Q: The target is a bacterial methyltransferase FkbM domain-containing protein: MSFSALFRRYRALSEEDKAYYRRRFVDLKIHARSSFSQFGEDSNVMELFRTIGKRNITYIDIGANDPVIHSNTYLFYREGASGLLVDANPNICKRLRAKRPRDTVMQRGIAAQSSAPMKLSVMDLDGLSSLRPEWSERLNEEGIAHKVSEIEVPVFGINETLKEFGRTQIDFVSLDIEGLDFEVASAWDFDLYRPQLFCIETGTVTKSQHVKNTDFYELMHSRGYAPLFETFANTIFQDLHLS

The starting nanobody, numbered sequentially like the target: EVQLVESGGGLVQPGGSLRLSCAASGRTISDYNMAWFRQAPGQEREFVAGILWFGDYTLYADSVRGRFTNSRDNSKNTLYLQMNSLRAEDTAVYYCAAGRFVLVTGGKFYGPVDYWGQGTLVTVSS

The predicted pose of the binder on its target:
């Protein structure tokens, strides 16, 4: 079959059938693509947006950490997108601004509501810093990381932060803020800021077992979202568009 | 490994009813999005009905909405399709499908199917 004949057969397919074949092709090739996330979250999300024809995406990365390594959003940045990066650690924010100048970077702790500044326990492994002292104590007791300092950081509510960013069209959110994710997701104003995809850290270890925190699944379901796919660490929730 | 086995197909008159079952073995279906697809002779396989693994959100193709009911019983590891008010154009081989990744768009389920059943023939004829 000639290339031209094959191309005409593809173009004659309905948009729904084209989406199906693109998805199957992507599943076979997913590990051949560039990925910067821990478990391929970014690559899967990118292919979904390509499947639905969305190319100019806006992302929000709460707990952004390293600008590149294990980033859920750097792949989109590299492809020309921009968004909001939030991290409480001022040294991380300096690196974010330097490496990702097209993005808006806000140095702050995120909570359900704004509050007085709080102490951030800075760990010897970046990305494990937390506003919860019991989290840093647990990491130290387990030998995973050690506290090297404490700093005061400003603390802002999630909805105040979203308002300050000033974009209501939001395509992808990555939420990973070491111990406050549920409170922040619960406070999130989905009537004003309704992302198409919402990535939340749902994987946890309890009693030496890896499990998924089903409270997030119930929360997101109550907001009209459903799980799209899961990784070891995260669940990507999709908006069901229940209008 | 999961095996999906459909049953309940057969010959029925227009306006009649059938209930399809999809029994799963090997793994529980409670963690899978489940769907029914159908394929008439000379046609592409088409989405009929789906149910998400969490929250039991159900979706139906326009051609079957109001006539077909998709449901599952996790304790019996079985998916059901109740088909009422059957029409000649419902004649097809009906397939049960299970998948972990399902995009909900355009009024149907998209995504890789992890497991297919063998199919069961439904014939609607006077």
């Amino acid at each position: 079959m000639s290339f031209s004949a094959l191309f005409r057969r593809y173009r004659a397919l309905s948009e729904e059938d084209k989406a199906y074949y693109r998805r199957r092709f992507v599943d076979l090739k997913i590990h051949a693509r560039s990925s910067f996330s821990q478990f391929g979250e970014d690559s899967n999300v990118m292919e979904l947006f390509r499947t639905i024809g969305k190319r100019n995406i806006t992302y929000i990365d709460i707990g952004a950490n390293d600008p590149v390594i294990h980033s859920n959003t750097y792949l989109f940045y590299r492809e020309g997108a921009s968004g909001l990066l939030v991290d409480a650690n001022p040294n991380i924010c300096k690196r974010l601004r330097a490496k990702r100048p097209r993005d808006t970077v806000m140095q702050r702790g995120i909570a359900a509501q704004s509050s007085a500044p709080m102490k951030l326990s800075v760990m010897d492994l970046d990305g494990l810093s937390s506003l919860r002292p019991e989290w840093s104590e647990r990491l130290n007791e387990e030998g995973i990381a050690h506290k090297v300092s404490e700093i005061e950081v400003p603390v802002f509510g999630i909805n105040e932060t979203l308002k300050e960013f000033g974009r209501t069209q939001i395509d992808f959110v990555s939420l990973d803020i070491e111990g406050l994710d549920f409170e922040v997701a619960s406070a999130w104003d989905f009537d004003l800021y309704r992302p198409q995809l919402f990535c939340i850290e749902t994987g946890t270890v309890t009693k030496s077992q890896h499990v998924k925190n089903t409270d997030f699944y119930e929360l997101m379901h109550s907001r009209g979202y459903a799980p799209l796919f899961e990784t070891f660490a995260n669940t990507i929730f999709q908006d069901l568009h229940l209008s | 490994e999961v095996q999906l086995v459909e049953s309940g197909g057969g010959l029925v008159q227009p306006g009649g009813s059938l209930r399809l079952s999809c029994a799963a073995s090997g793994r529980t279906i409670s963690d899978y999005n489940m769907a029914w697809f159908r394929q008439a002779p000379g046609q592409e396989r088409e989405f009929v009905a789906g149910i998400l693994w969490f929250g039991d959100y159900t979706l139906y193709a326009d051609s079957v909405r109001g006539r077909f009911t998709n449901s599952r019983d996790n304790s019996k590891n079985t998916l059901y399709l109740q088909m009422n008010s059957l029409r000649a154009e419902d004649t097809a081989v009906y397939y049960c499908a299970a998948g972990r990744f399902v995009l909900v768009t355009g009024g149907k389920f998209y995504g890789p199917v992890d497991y297919w059943g063998q199919g069961t023939l439904v014939t609607v004829s006077s």

A: All structures and outcomes here are predictions, not measurements.

Q: The first trial mutates the binder's CDR3: Arg100 to Asn, Tyr110 to Met and Val113 to Ile. Arg100 grazes target Leu228; the others make no steady contact. Does predicted affinity go up or down?

A: Far down, with no reliable pose. These sparse contacts don't explain the loss.

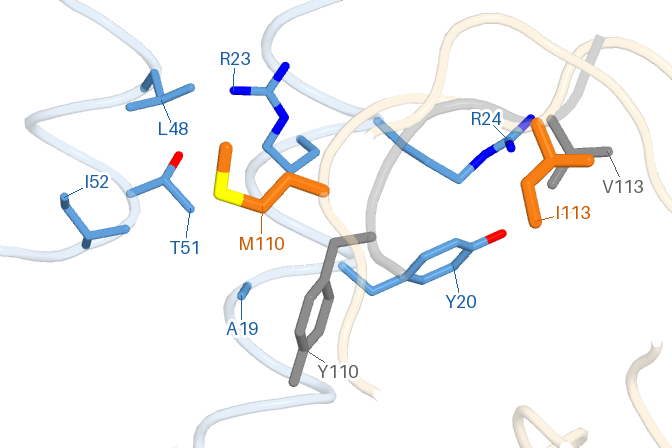
Tyr110 to Met and Val113 to Ile, overlaid on the earlier pose near target Arg23, Leu48 and Ile52, with old side chains gray, new ones orange and target residues blue. Each close-up shows one of several predicted models, with close polar atoms joined by dashes; the discussion ignores those that don't recur across predictions.

Q: In CDR2, Tyr57 rests on target Leu240 and Leu242. Is Tyr57 to Arg predicted to outperform the incumbent, our best design so far?

A: No, they perform alike, so Tyr57 stays. In a shifted pose, arginine keeps Leu240, loses Leu242 and hydrogen-bonds to target His221 and the Tyr225 backbone. Gains and losses seem to cancel.

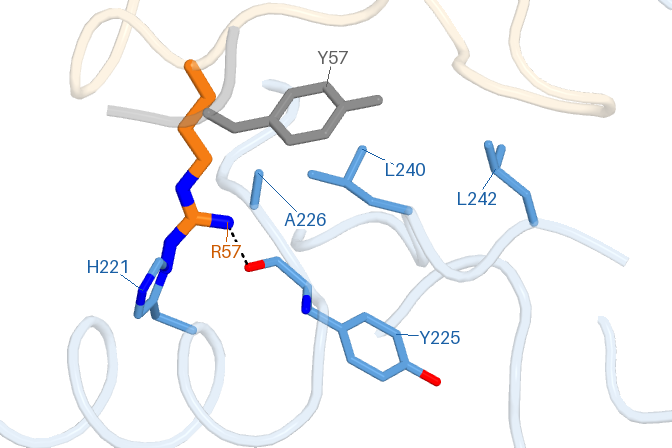
Tyr57 to Arg, with target His221, Tyr225, Leu240 and Leu242.

Q: CDR2's Phe54 lies against target Tyr217, His221 and Pro227. True or false: Phe54 to Tyr boosts predicted affinity.

A: True, and it is kept. The ring retains those contacts, while the added hydroxyl hydrogen-bonds to the target's Glu218 backbone, which probably explains the gain.

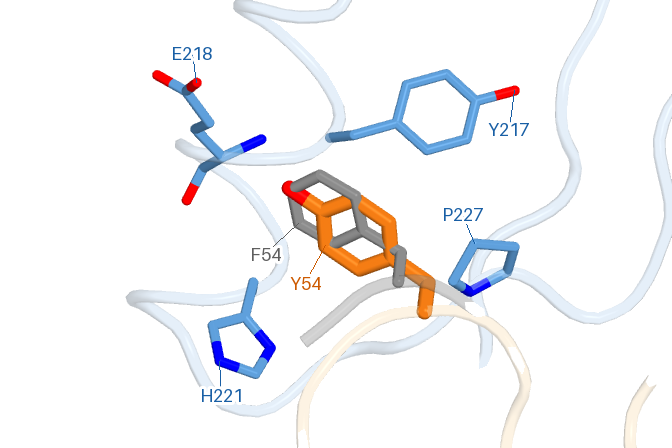
Phe54 to Tyr, with target Tyr217, Glu218, His221 and Pro227.

Q: Take Trp53 to Tyr and Tyr54 to Arg in CDR2, with Val104 to Phe in CDR3. Trp53 touches target Tyr217, Pro227 and Glu230, alongside Tyr54. Val104 contacts target Leu240 and Gln238, forming a backbone hydrogen bond with the latter. Is the modelled binder stickier?

A: No, far less sticky, with no dependable pose. Three well-placed side chains change together, so none can be singled out.

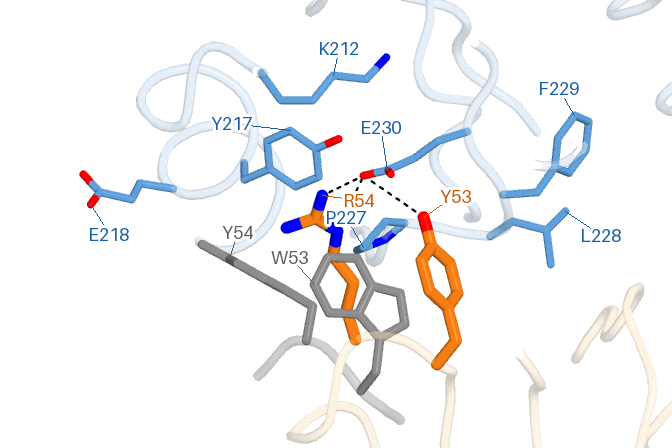
Trp53 to Tyr and Tyr54 to Arg, with target Tyr217, Pro227 and Glu230.

Q: Within CDR2, consider Tyr54 to Thr, Gly55 to Ala and Tyr57 to Pro. Gly55 brushes target His221, while the tyrosines cover the target's Tyr217 and Leu240 patches. Would this be expected to outcompete the incumbent?

A: No, it would plausibly lose badly, and no convincing pose emerges. Removing two rings while restricting the backbone may disrupt the loop's fit.

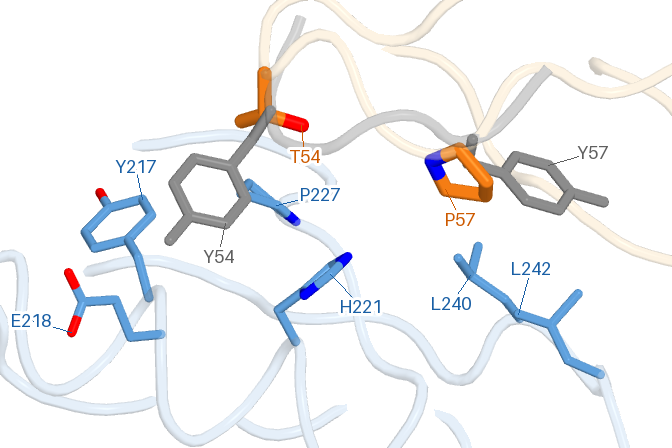
Tyr54 to Thr and Tyr57 to Pro, with target Tyr217, Pro227, Leu240 and Leu242.

Q: CDR3's Phe101 sits among target Asn44, Leu48, Leu228 and Phe229. Which way does Phe101 to Leu push predicted affinity?

A: Far up, giving a new incumbent. Leucine gives up Leu228 but adds target Val26 and His31. The pose shifts, and binder Trp53 hydrogen-bonds to the target backbone at Pro227 and Leu228, as binder Arg100 does at Arg24. A smaller hydrophobic side chain seemingly lets the binder settle better.

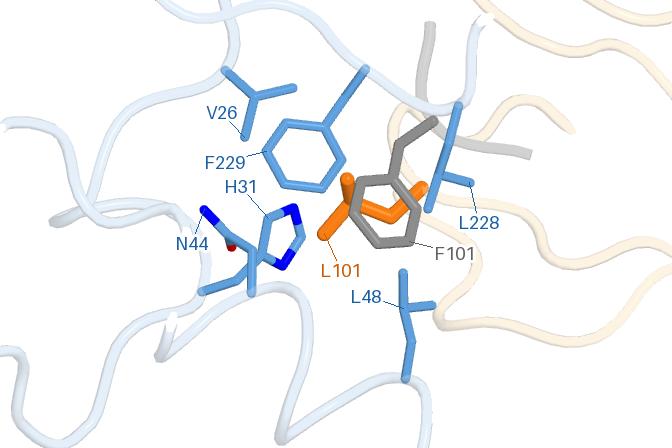
Phe101 to Leu, with target Val26, His31, Asn44, Leu48 and Phe229.

Q: Now CDR3 receives Val104 to Lys, Tyr110 to Phe and Gly111 to Glu. Val104 touches target Leu240 and makes backbone hydrogen bonds with Gln238 and His241. Tyr110 meets target Ile52, and Gly111 skims Leu48 and Thr51. Does this outperform the incumbent in prediction?

A: No, it underperforms badly, without a trustworthy pose. Two new charges beside hydrophobic surface may be costly, though neither is tested alone.

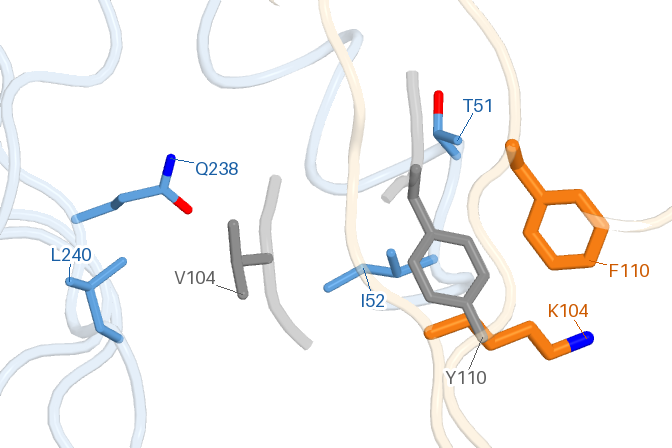
Val104 to Lys and Tyr110 to Phe, overlaid on the earlier pose near target Ile52, Gln238 and Leu240.

Q: CDR3's Leu103 nestles against target Leu48, Ile52 and Leu228. True or false: Leu103 to Val raises predicted affinity.

A: False; it drops sharply. Valine keeps the two helix contacts but misses Leu228, and binder Arg100 loses target Val26. Leucine's length apparently matters for bridging helix and strand.

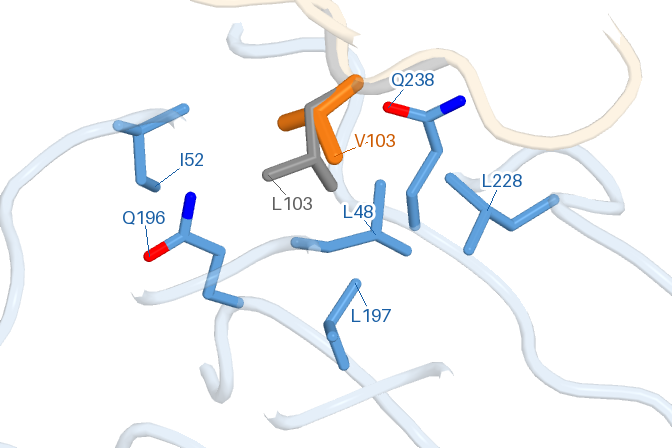
Leu103 to Val, with target Leu48, Ile52 and Leu228.

Q: In CDR1, Asp31 only just reaches target Arg23. Is Asp31 to Glu predicted to make the binder stickier?

A: No, about equally sticky, and the incumbent stands. Glutamate finds no steady partner, suggesting this position contributes little.

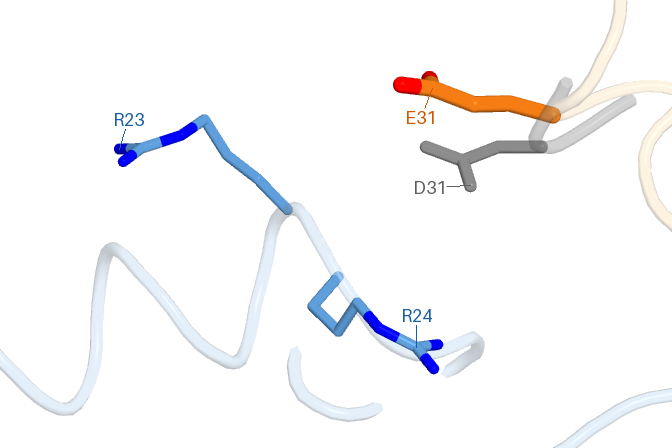
Asp31 to Glu, with target Arg23 and Arg24.

Q: Binder Leu101 contacts target Val26, His31, Asn44, Leu48 and Phe229. Would Leu101 to Gln be expected to outcompete the incumbent?

A: No, it would plausibly lose. Glutamine hydrogen-bonds to Asn44 and keeps Phe229, but sheds the other three. The bonds from binder Trp53 and Arg100 that arrived with leucine also vanish. One polar bond seems poor compensation for hydrophobic packing.

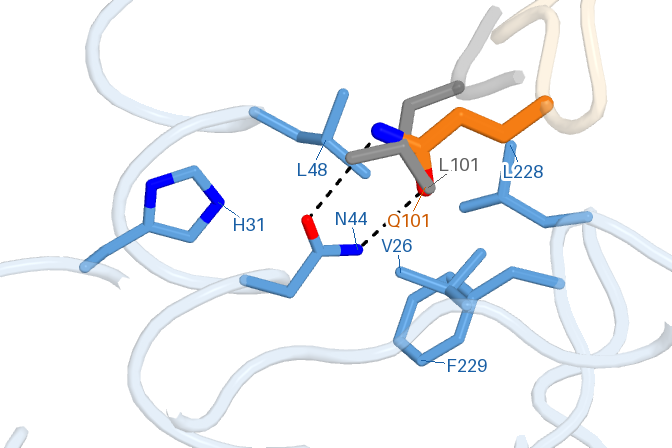
Leu101 to Gln, with target Asn44, Leu48 and Phe229.

Q: Consider Leu101 to Tyr in that same pocket, with Val102 to Leu and Gly111 to Ser, both also in CDR3. Val102 makes a backbone hydrogen bond with target Gln238, and Gly111 is marginal. Does predicted affinity rise or fall?

A: It falls steeply. Leu102 keeps the bond and Ser111 has no steady contact. Tyr101 touches target Val26, Leu48, Leu228 and Phe229, but the same Trp53 and Arg100 bonds disappear. That echoes phenylalanine, hinting that rings fit less well here, though the other mutations may contribute.

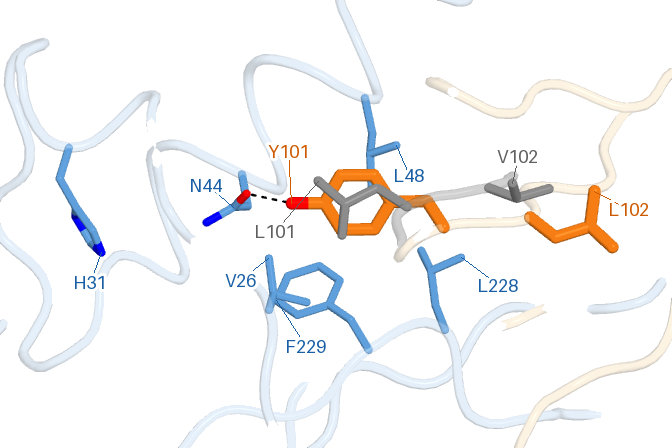
Leu101 to Tyr and Val102 to Leu, with target Val26, Leu48, Leu228 and Phe229.

Q: Binder Arg100 leans on target Val26 and hydrogen-bonds to the backbone of Arg23 and Arg24. Is Arg100 to Asp predicted to beat the incumbent?

A: No, it does far worse. Aspartate forms a salt bridge with Arg23 but sits near target Asp27, and binder Trp53 loses its hydrogen bonds and its contact with target Glu230. Repulsion and lost reach probably outweigh the bridge.

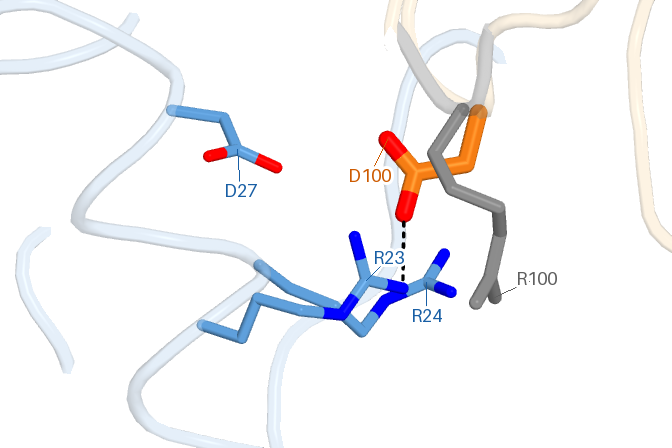
Arg100 to Asp, with the old binder overlaid on the new pose near target Arg23, Arg24 and Asp27.

Q: Binder Tyr57 covers target Leu240 and Leu242, Leu101 fills its pocket, and Gly111 skims target Leu48 and Thr51. True or false: combining Tyr57 to Leu, Leu101 to Lys and Gly111 to Arg boosts predicted affinity.

A: False; it plunges, leaving no credible pose. Burying lysine's charge is a plausible cause, but it isn't isolated.

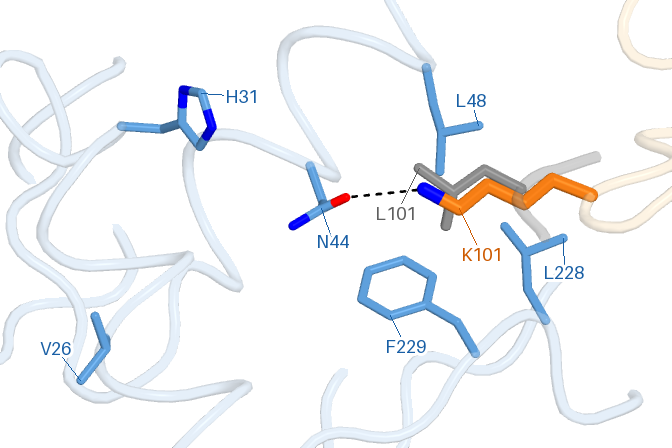
Leu101 to Lys, with target Val26, Leu48 and Phe229.

Q: Take Asp31 to Ser in CDR1, with Thr105 to Tyr and Tyr110 to Val in CDR3. Asp31 grazes target Arg23, Thr105 brushes target Ile52 and His241, and Tyr110 rests on Ile52. Is the modelled binder stickier?

A: Yes, and all three are kept. Tyr105 lies against target Ile52 and Gln196, Val110 retains Ile52, and Ser31 has no steady contact. Binder Val104 stops packing against target Gln238. The new ring may help, but the credit belongs to the set.

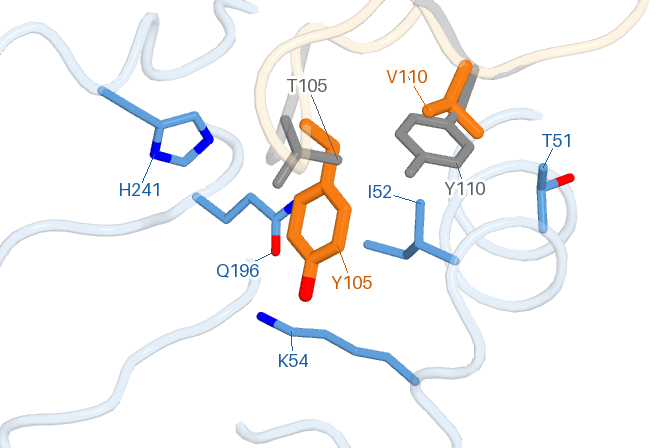
Thr105 to Tyr and Tyr110 to Val, with target Ile52, Gln196 and His241.

Q: Which design is best overall?

A: That one, predicted to bind far better than the start through a confidently modelled interface. It carries Ser31, Tyr54, Leu101, Tyr105 and Val110: EVQLVESGGGLVQPGGSLRLSCAASGRTISSYNMAWFRQAPGQEREFVAGILWYGDYTLYADSVRGRFTNSRDNSKNTLYLQMNSLRAEDTAVYYCAAGRLVLVYGGKFVGPVDYWGQGTLVTVSS

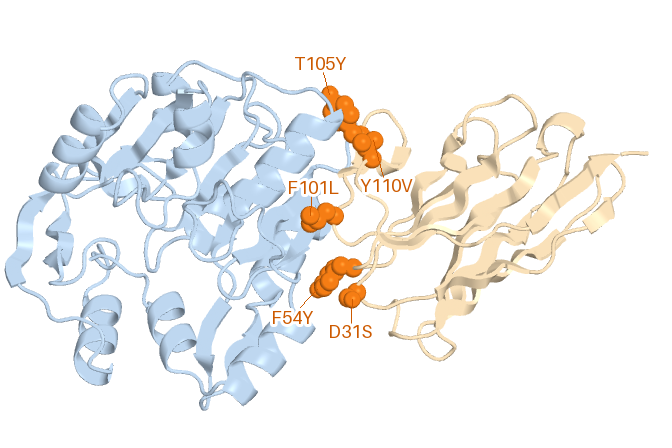
The final complex, with the target pale blue, the binder pale orange and mutated side chains as orange spheres.

Q: What does this target want from a binder?

A: The predictions favor a largely hydrophobic CDR3: Leu101 against target Asn44, Leu48 and Phe229, and Leu103 spanning Leu48, Ile52 and Leu228. Binder Val102 and Val104 supply backbone hydrogen bonds with target Gln238, while Tyr105 and Val110 cover Ile52. Arginine at binder position 100 lies on target Val26.

In CDR2, they favor aromatics: Trp53 bonding to the target backbone at Pro227 and Leu228, and Tyr54 against Tyr217 and Pro227, although its Glu218 bond is absent from the final model. Binder position 57 accepts tyrosine or arginine.

They disfavor aspartate at binder position 100, a ring or polar side chain at 101, and shortening 103. Extra polar bonds seem not to pay when they cost snug packing.